# Interface edits in a minibinder against a DUF5655 protein

The target was the DUF5655 domain-containing protein from Gammaproteobacteria bacterium SG8_31.

Target sequence: MTNRKVDIEATNNRLKSLELEWRERKAQRVLQALDSAAIQLGDRFAGYTAVTVEKGERAIFVRVGEDRELKLHLKLSFDERGTMRNSFILRDRQIRRQPAYEELEKDYTFPSLDRAIAFIVSACD

Starting binder sequence: SLSKEAIEEIKEQVKKREEIKNQIIEIAKENGVDQSFIDEVESKYESLAKSVDEEIENGASELSFEIDDGFTDLSKFLSKKLKELAELLN

Predicted structure:
Amino acid sequence: MTNRKVDIEATNNRLKSLELEWRERKAQRVLQALDSAAIQLGDRFAGYTAVTVEKGERAIFVRVGEDRELKLHLKLSFDERGTMRNSFILRDRQIRRQPAYEELEKDYTFPSLDRAIAFIVSACD
Amino acid sequence: SLSKEAIEEIKEQVKKREEIKNQIIEIAKENGVDQSFIDEVESKYESLAKSVDEEIENGASELSFEIDDGFTDLSKFLSKKLKELAELLN
């Protein structure tokens, strides 16, 4: 292997390492944003006796009384170009007892945390 | 909006890409590669650096979408240029 090819290979390896570092740091920033969102939601609903907000590892749980839970979950994936994308999956589970007992579940996908927060606030207000 | 810590990290990531750009240009110059190659590499890096500076100056609240695309684009471009260098020097 010539000196020129060794230099090119080393440069390419460093570039690949920087790509991985960027992905890792982005994941950390998004997880930190999720932590902040849990605090924000906790503060928003602090005066609501029937609403509790709890933070999991990659999720926020918002419980409304005994019969409803909204779970906001972070999903990290890769698009067609190989760019790491984040999305926020909300699962809304409800128990309805009238006129008949039923359990309802609906999933939503949000491209941004701000939109997911706005949905939760509207749903629990 | 972006925190001060996030802004400093993003600027550090831009600087690390500048170091890669400079190394590609150094290899190209040392091996007599045409100036148009060098100008294209400089231009592509400067495009990212300017975009990052503008979004930070404008108080960007969406940390990652346009910035992530910019970093992906630059990485793919630099990888392509390294491949072109390898082919030219064979």

All structures and changes in binding were computed, and none was checked by experiment.

## Helix 1 and its neighbours at the interface

Step 1 was Q13W+D68V+L82N. Binder Gln13 had touched target Glu21 and Trp22, Asp68 had formed a salt bridge with target Lys26, and Leu82 had rested on target Ile8, Thr11 and Asn12. In this binder, the combination reduced predicted binding and was dropped. Trp13 lay against target Trp22 and Arg25, Val68 gave up the salt bridge, and Asn82 put a polar group beside target Ile8. Either of the latter two changes could explain the loss.

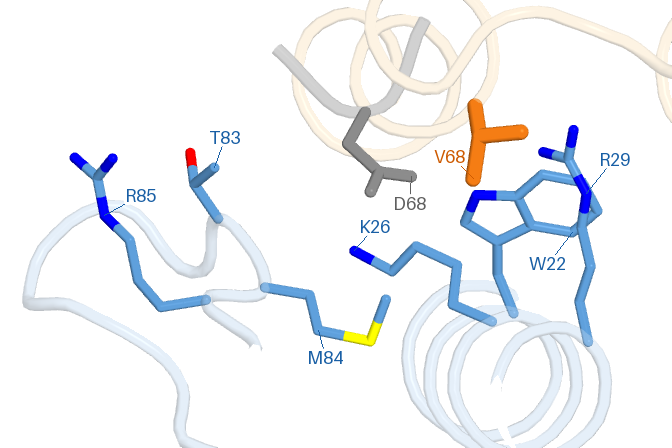
D68V near target Trp22, Lys26 and Arg29, with the old side chain gray, the new one orange and target residues blue. Only one of the repeated predictions is pictured each time, with dashes for its possible hydrogen bonds; a bond that most other predictions lack is treated as absent in the text.

Step 2, R17H, replaced a binder arginine that lay against target Leu18 and hydrogen-bonded to its backbone. The variant outperformed the starting design in modelled binding and was carried forward. His17 kept the packing without the hydrogen bond, while binder Gln13 bonded to that backbone and Glu62 engaged target Lys26 and Arg29. The shorter side chain may have let its neighbours settle better.

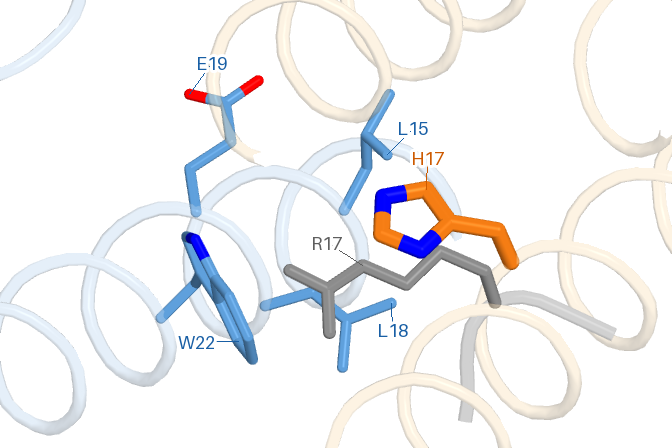
R17H with target Leu15, Leu18, Glu19 and Trp22.

Step 3 made Q23E, where binder Gln23 had hydrogen-bonded to target Thr11. Predicted binding held steady against the best design so far, and the edit was not kept. Glu23 retained the bond and added a salt bridge to target Arg14, which perhaps only repaid the cost of pulling water from the charges.

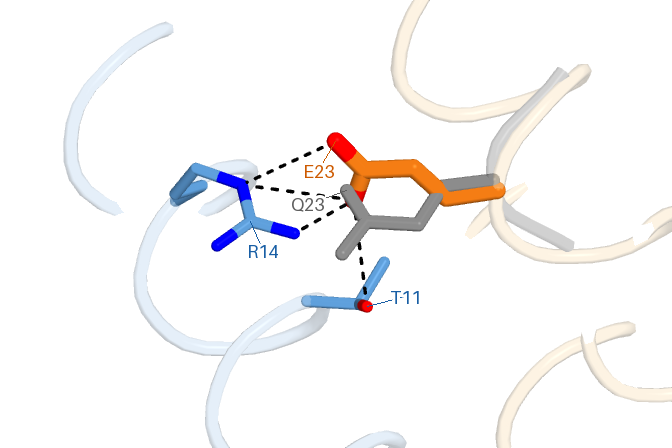
Q23E with target Thr11 and Arg14.

Step 4 was Q13F+Q23E+E46K. Binder Gln13 had contacted target Leu18 and Trp22, Gln23 had met target Thr11, and Glu46 had no lasting partner. The variant was expected to bind about as tightly as the best design so far and was set aside. Phe13 spread over target Leu18, Glu21 and Trp22, Glu23 again paired with target Arg14, and Lys46 stayed unengaged. The contacts did not explain the lack of gain.

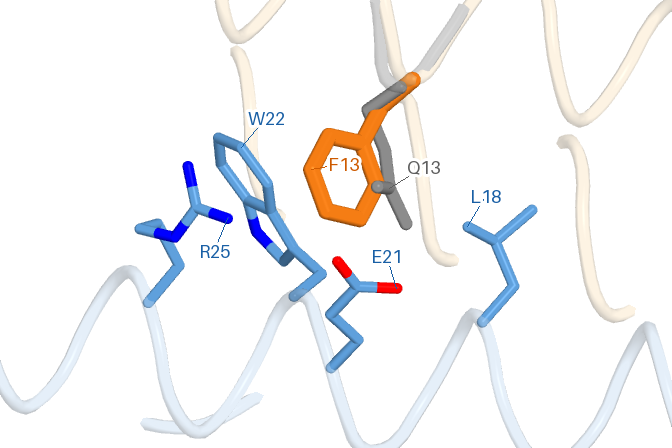
Q13F with target Leu18, Glu21, Trp22 and Arg25.

Step 5 was E19R+Q23D+A86D, at binder residues that had touched target Arg14, Thr11 and Ile8, respectively. The computed effect on binding was neutral, and nothing was retained. Arg19 lost the salt bridge to target Arg14, but Asp23 formed one, and Asp86 paired with target Lys5. One acid plausibly stood in for another.

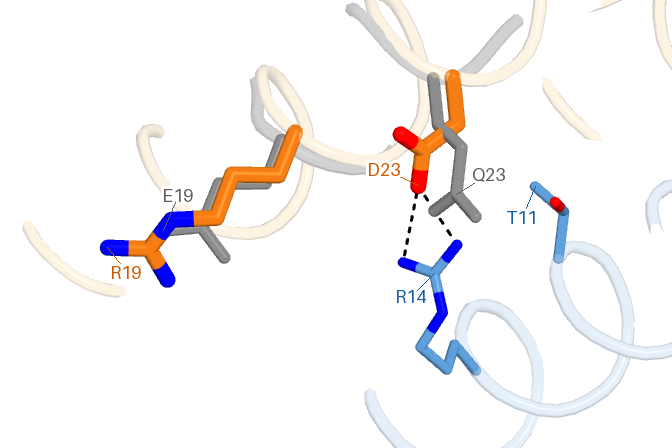
Q23D and E19R with target Thr11 and Arg14.

## Along helix 3

Step 6, D68S, removed the binder aspartate that paired with target Lys26 and hydrogen-bonded to target Trp22. The edit weakened predicted binding and was rejected. Ser68 still hydrogen-bonded to Lys26, but the salt bridge vanished, as did binder loop contacts with target Lys26, Arg29 and Val30. The charge probably helped anchor this region.

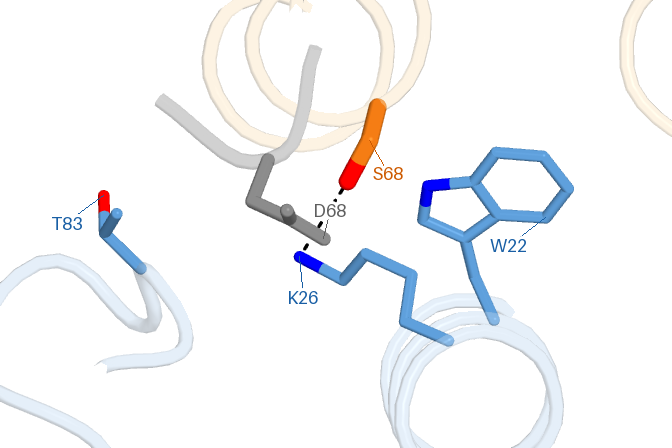
D68S with target Trp22, Lys26 and Thr83.

Step 7 made L85M, where binder Leu85 had leaned on target Ile8. The variant matched the best design so far in modelled binding and was not adopted. Met85 covered the same residue, suggesting that either aliphatic side chain could serve.

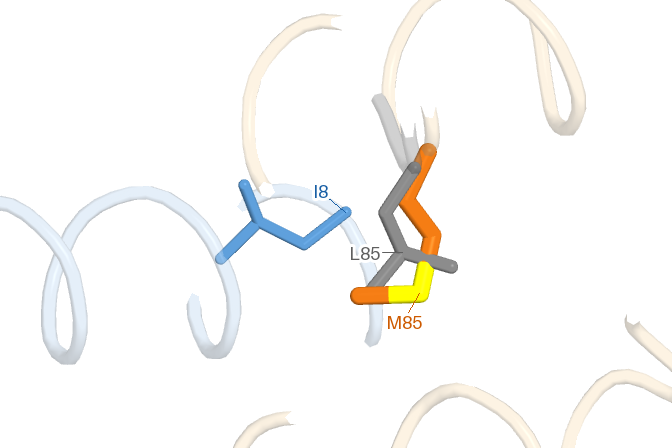
L85M with target Ile8.

Step 8 was E62Q+D69Q+A86M. Binder Glu62 and Asp69 had formed salt bridges with target Arg29 and Arg85, and Ala86 had touched target Ile8. Computed binding deteriorated, so the edits were dropped. Both glutamines made only glancing contact, while Met86 lay against target Lys5 and Ile8. The lost charge pairs likely outweighed the added packing.

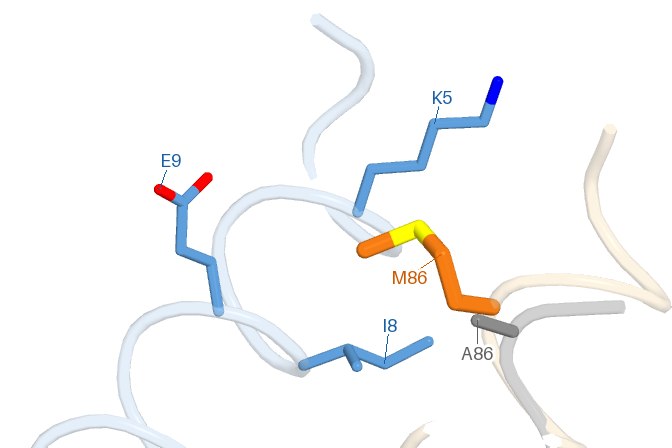
A86M with target Lys5, Ile8 and Glu9.

Step 9 was F65V+S75L+N90L. Binder Phe65 had covered target Arg85 and Asn86, while Ser75 and Asn90 had hydrogen-bonded to target Glu19 and Lys5. The variant was expected to bind more weakly than the best design so far and was discarded. Val65 scarcely reached Arg85, and both leucines packed against the target without the hydrogen bonds. Any of these losses could have been responsible.

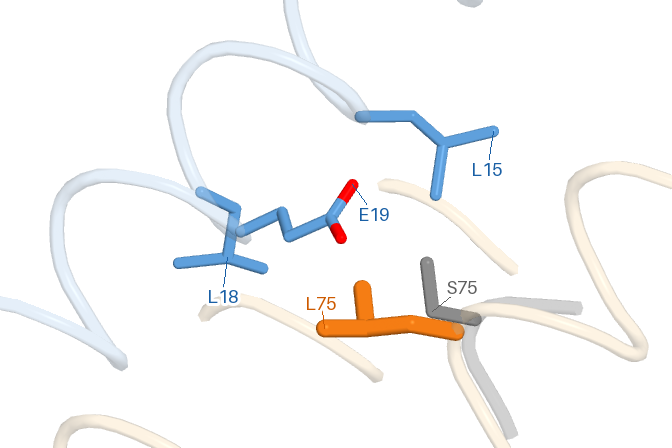
S75L with target Leu15, Leu18 and Glu19.

## Where both helices met the target

Step 10 was E9S+I67T+L85F. Binder Glu9 had paired with target Arg29, Ile67 had rested on target Trp22, and Leu85 on target Ile8. The predicted effect on binding was strongly negative, and the set was rejected. Ser9 and Thr67 had no lasting contacts, and Phe85 only brushed Ile8. Loosening several separate anchors at once may account for the size of the drop.

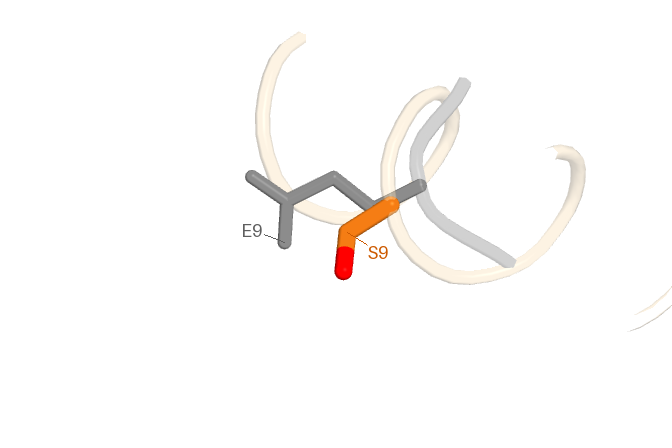
E9S, with the old binder laid onto the new pose and no target residue near enough to draw.

Step 11 was N31I+F65Q+L82H. Binder Asn31 had touched target Arg4, Phe65 target Arg85 and Asn86, and Leu82 target Thr11 and Asn12. Together the edits sharply reduced modelled binding and were dropped. The binder shifted: Ile31 lost contact, Gln65 hydrogen-bonded to Arg85, and His82 bonded to the backbone of target Ile8. The new polar bonds seemed a poor substitute for hydrophobic packing, though no edit was isolated.

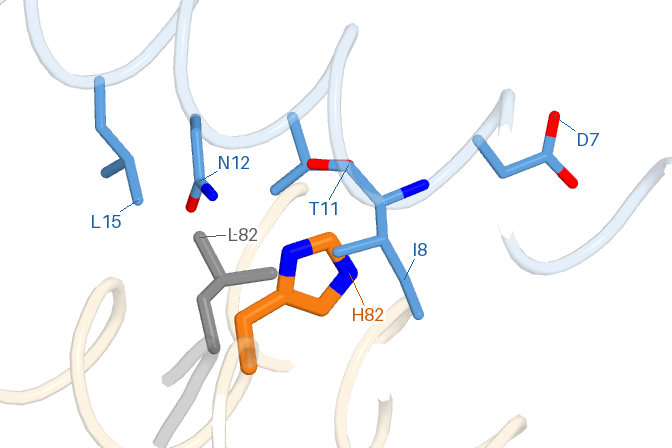
L82H with target Ile8, Thr11, Asn12 and Leu15.

Step 12 was D73I+S75N+S79V. Binder Asp73 had paired with target Arg81, Ser75 had bonded to target Glu19, and Ser79 had grazed target Asn12 and Leu15. The variant equalled the best design so far in predicted binding and was not kept. Ile73 lost the salt bridge, while Asn75 bonded to the backbone of target Leu15 and Val79 packed against that residue, possibly in compensation.

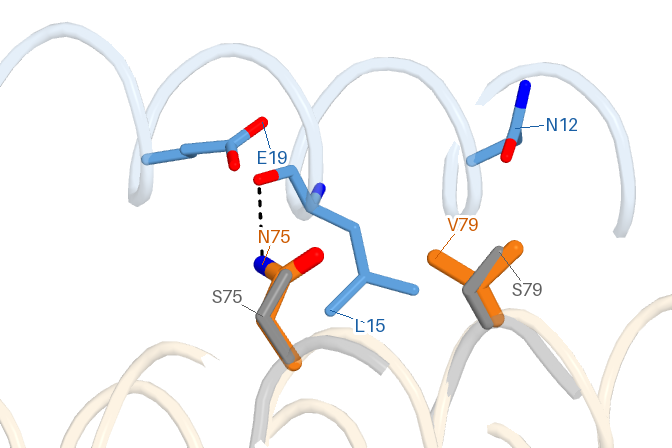
S75N and S79V with target Asn12, Leu15 and Glu19.

## The binder loop and the surface from target Trp22 to Arg81

Step 13 was I27Q+L63Q+S79L. Binder Ile27 had touched target Asp7 and Ile8, Leu63 had nestled among target Val30, Ala33, Phe88 and Leu113, and Ser79 had skimmed target Asn12 and Leu15. Computed binding declined, and the edits were discarded. Gln27 nearly lost contact, Gln63 met only target Phe88 and Ser112, and Leu79 lay on Asn12. An amide was probably ill suited to the hydrophobic pocket that held Leu63.

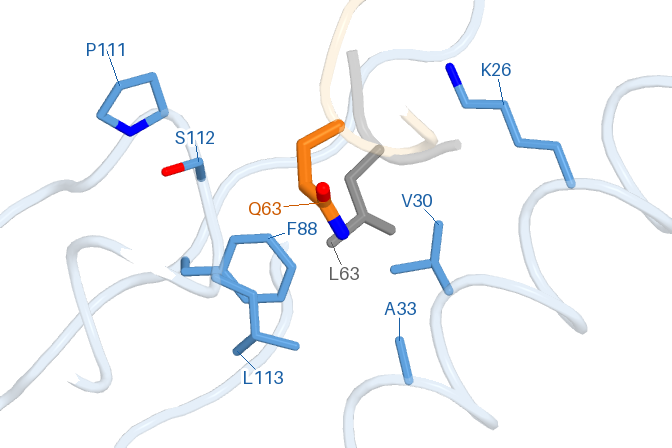
L63Q with target Val30, Ala33, Phe88, Ser112 and Leu113.

Step 14 made I67E, where binder Ile67 had packed against target Trp22. The variant was expected to bind more weakly than the best design so far and was rejected. Glu67 left the ring and only grazed target Lys26, the pose moved, and binder Glu62 lost its bonds to target Lys26 and Arg29. The tryptophan apparently needed a nonpolar partner here, consistent with the result for the set containing I67T.

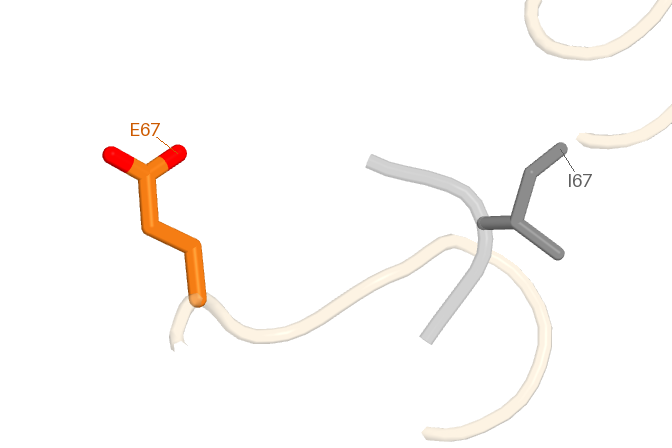
I67E, with the old binder overlaid on the new pose and no target residue close enough to show.

Step 15 was Q13F+E62L+L78I. Binder Gln13 had contacted target Leu18 and Trp22, Glu62 target Lys26 and Arg29, and Leu78 target Leu15. The predicted effect on binding was positive, and all three edits were carried forward. Phe13 covered target Leu18, Glu21, Trp22 and Arg25. Leu62 kept the backbone bond to Lys26 and traded its salt bridge for packing against Trp22 and Arg29, while Ile78 stayed on Leu15. Fuller enclosure of the tryptophan was a plausible cause, but Q13F had brought no net gain in step 4, and no single edit could be credited.

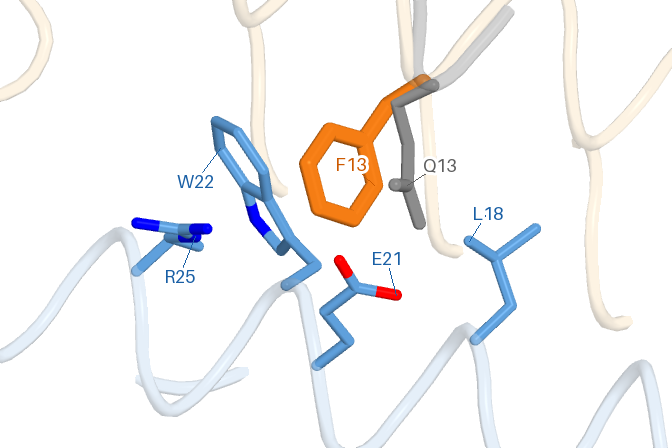
Q13F beside target Leu18, Glu21, Trp22 and Arg25.

Step 16, F65D, replaced the binder ring lying on target Arg85. In this binder, the edit lowered modelled binding and was dropped. Asp65 still touched Arg85 but formed no salt bridge. As the sets with valine and glutamine here had also suggested, a broad aromatic face seemed to suit this arginine better.

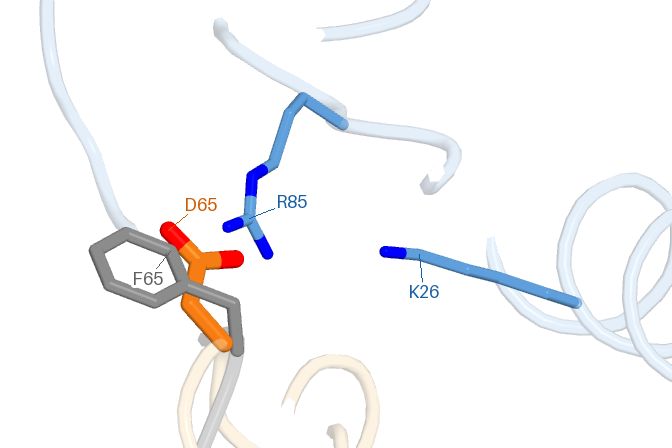
F65D with target Lys26 and Arg85.

Step 17 made K76E, where binder Lys76 had lain against target Arg81 and bonded to its backbone. The variant matched the best design so far in predicted binding and was not adopted. Glu76 formed a salt bridge with Arg81 instead, apparently an even exchange.

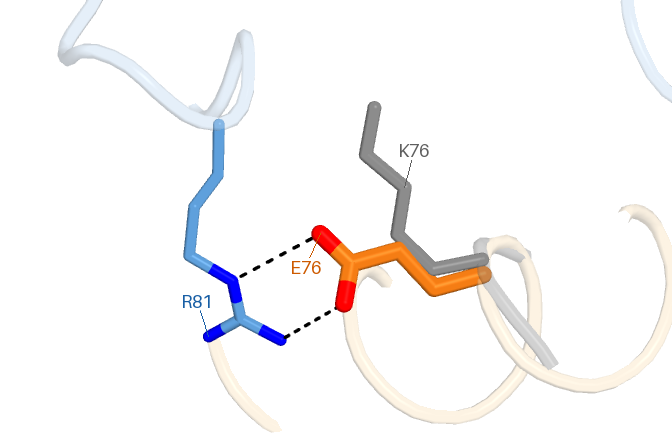
K76E with target Arg81.

## The whole interface

The best design overall carried Q13F+R17H+E62L+L78I and was predicted to bind far better than the start, with a confidently modelled interface.

Final binder sequence: SLSKEAIEEIKEFVKKHEEIKNQIIEIAKENGVDQSFIDEVESKYESLAKSVDEEIENGASLLSFEIDDGFTDLSKFISKKLKELAELLN

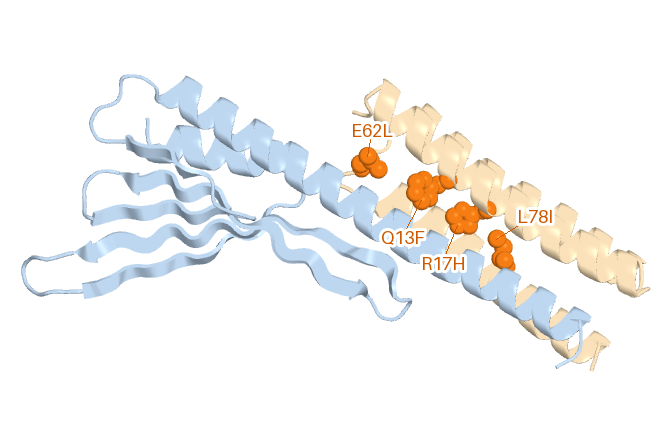
The final complex, with the target pale blue, the binder pale orange and side chains that differ from the start as orange spheres.

The predictions favored a hydrophobic collar around target Trp22, supplied by binder Ile10, Phe13, Leu62, Ile67 and Phe71, with histidine preferred to arginine at position 17 beside target Leu18. Single edits supported a nonpolar side chain at binder position 67, an aromatic ring at 65 against target Arg85, and an acid at 68 for target Lys26. Combined edits suggested, less firmly, keeping binder Leu63 in the pocket by target Val30 and Leu113, and aliphatic side chains at 27, 82 and 85 along target Ile8 to Asn12.

New salt bridges to target Arg14 or Arg81 brought no predicted gain, and binder positions 23 and 76 tolerated change. The predictions favored avoiding polar or smaller replacements at the hydrophobic anchors, and keeping the acids facing target Lys26, Arg29 and Arg85 unless, as with Leu62, the replacement joined the packing around Trp22.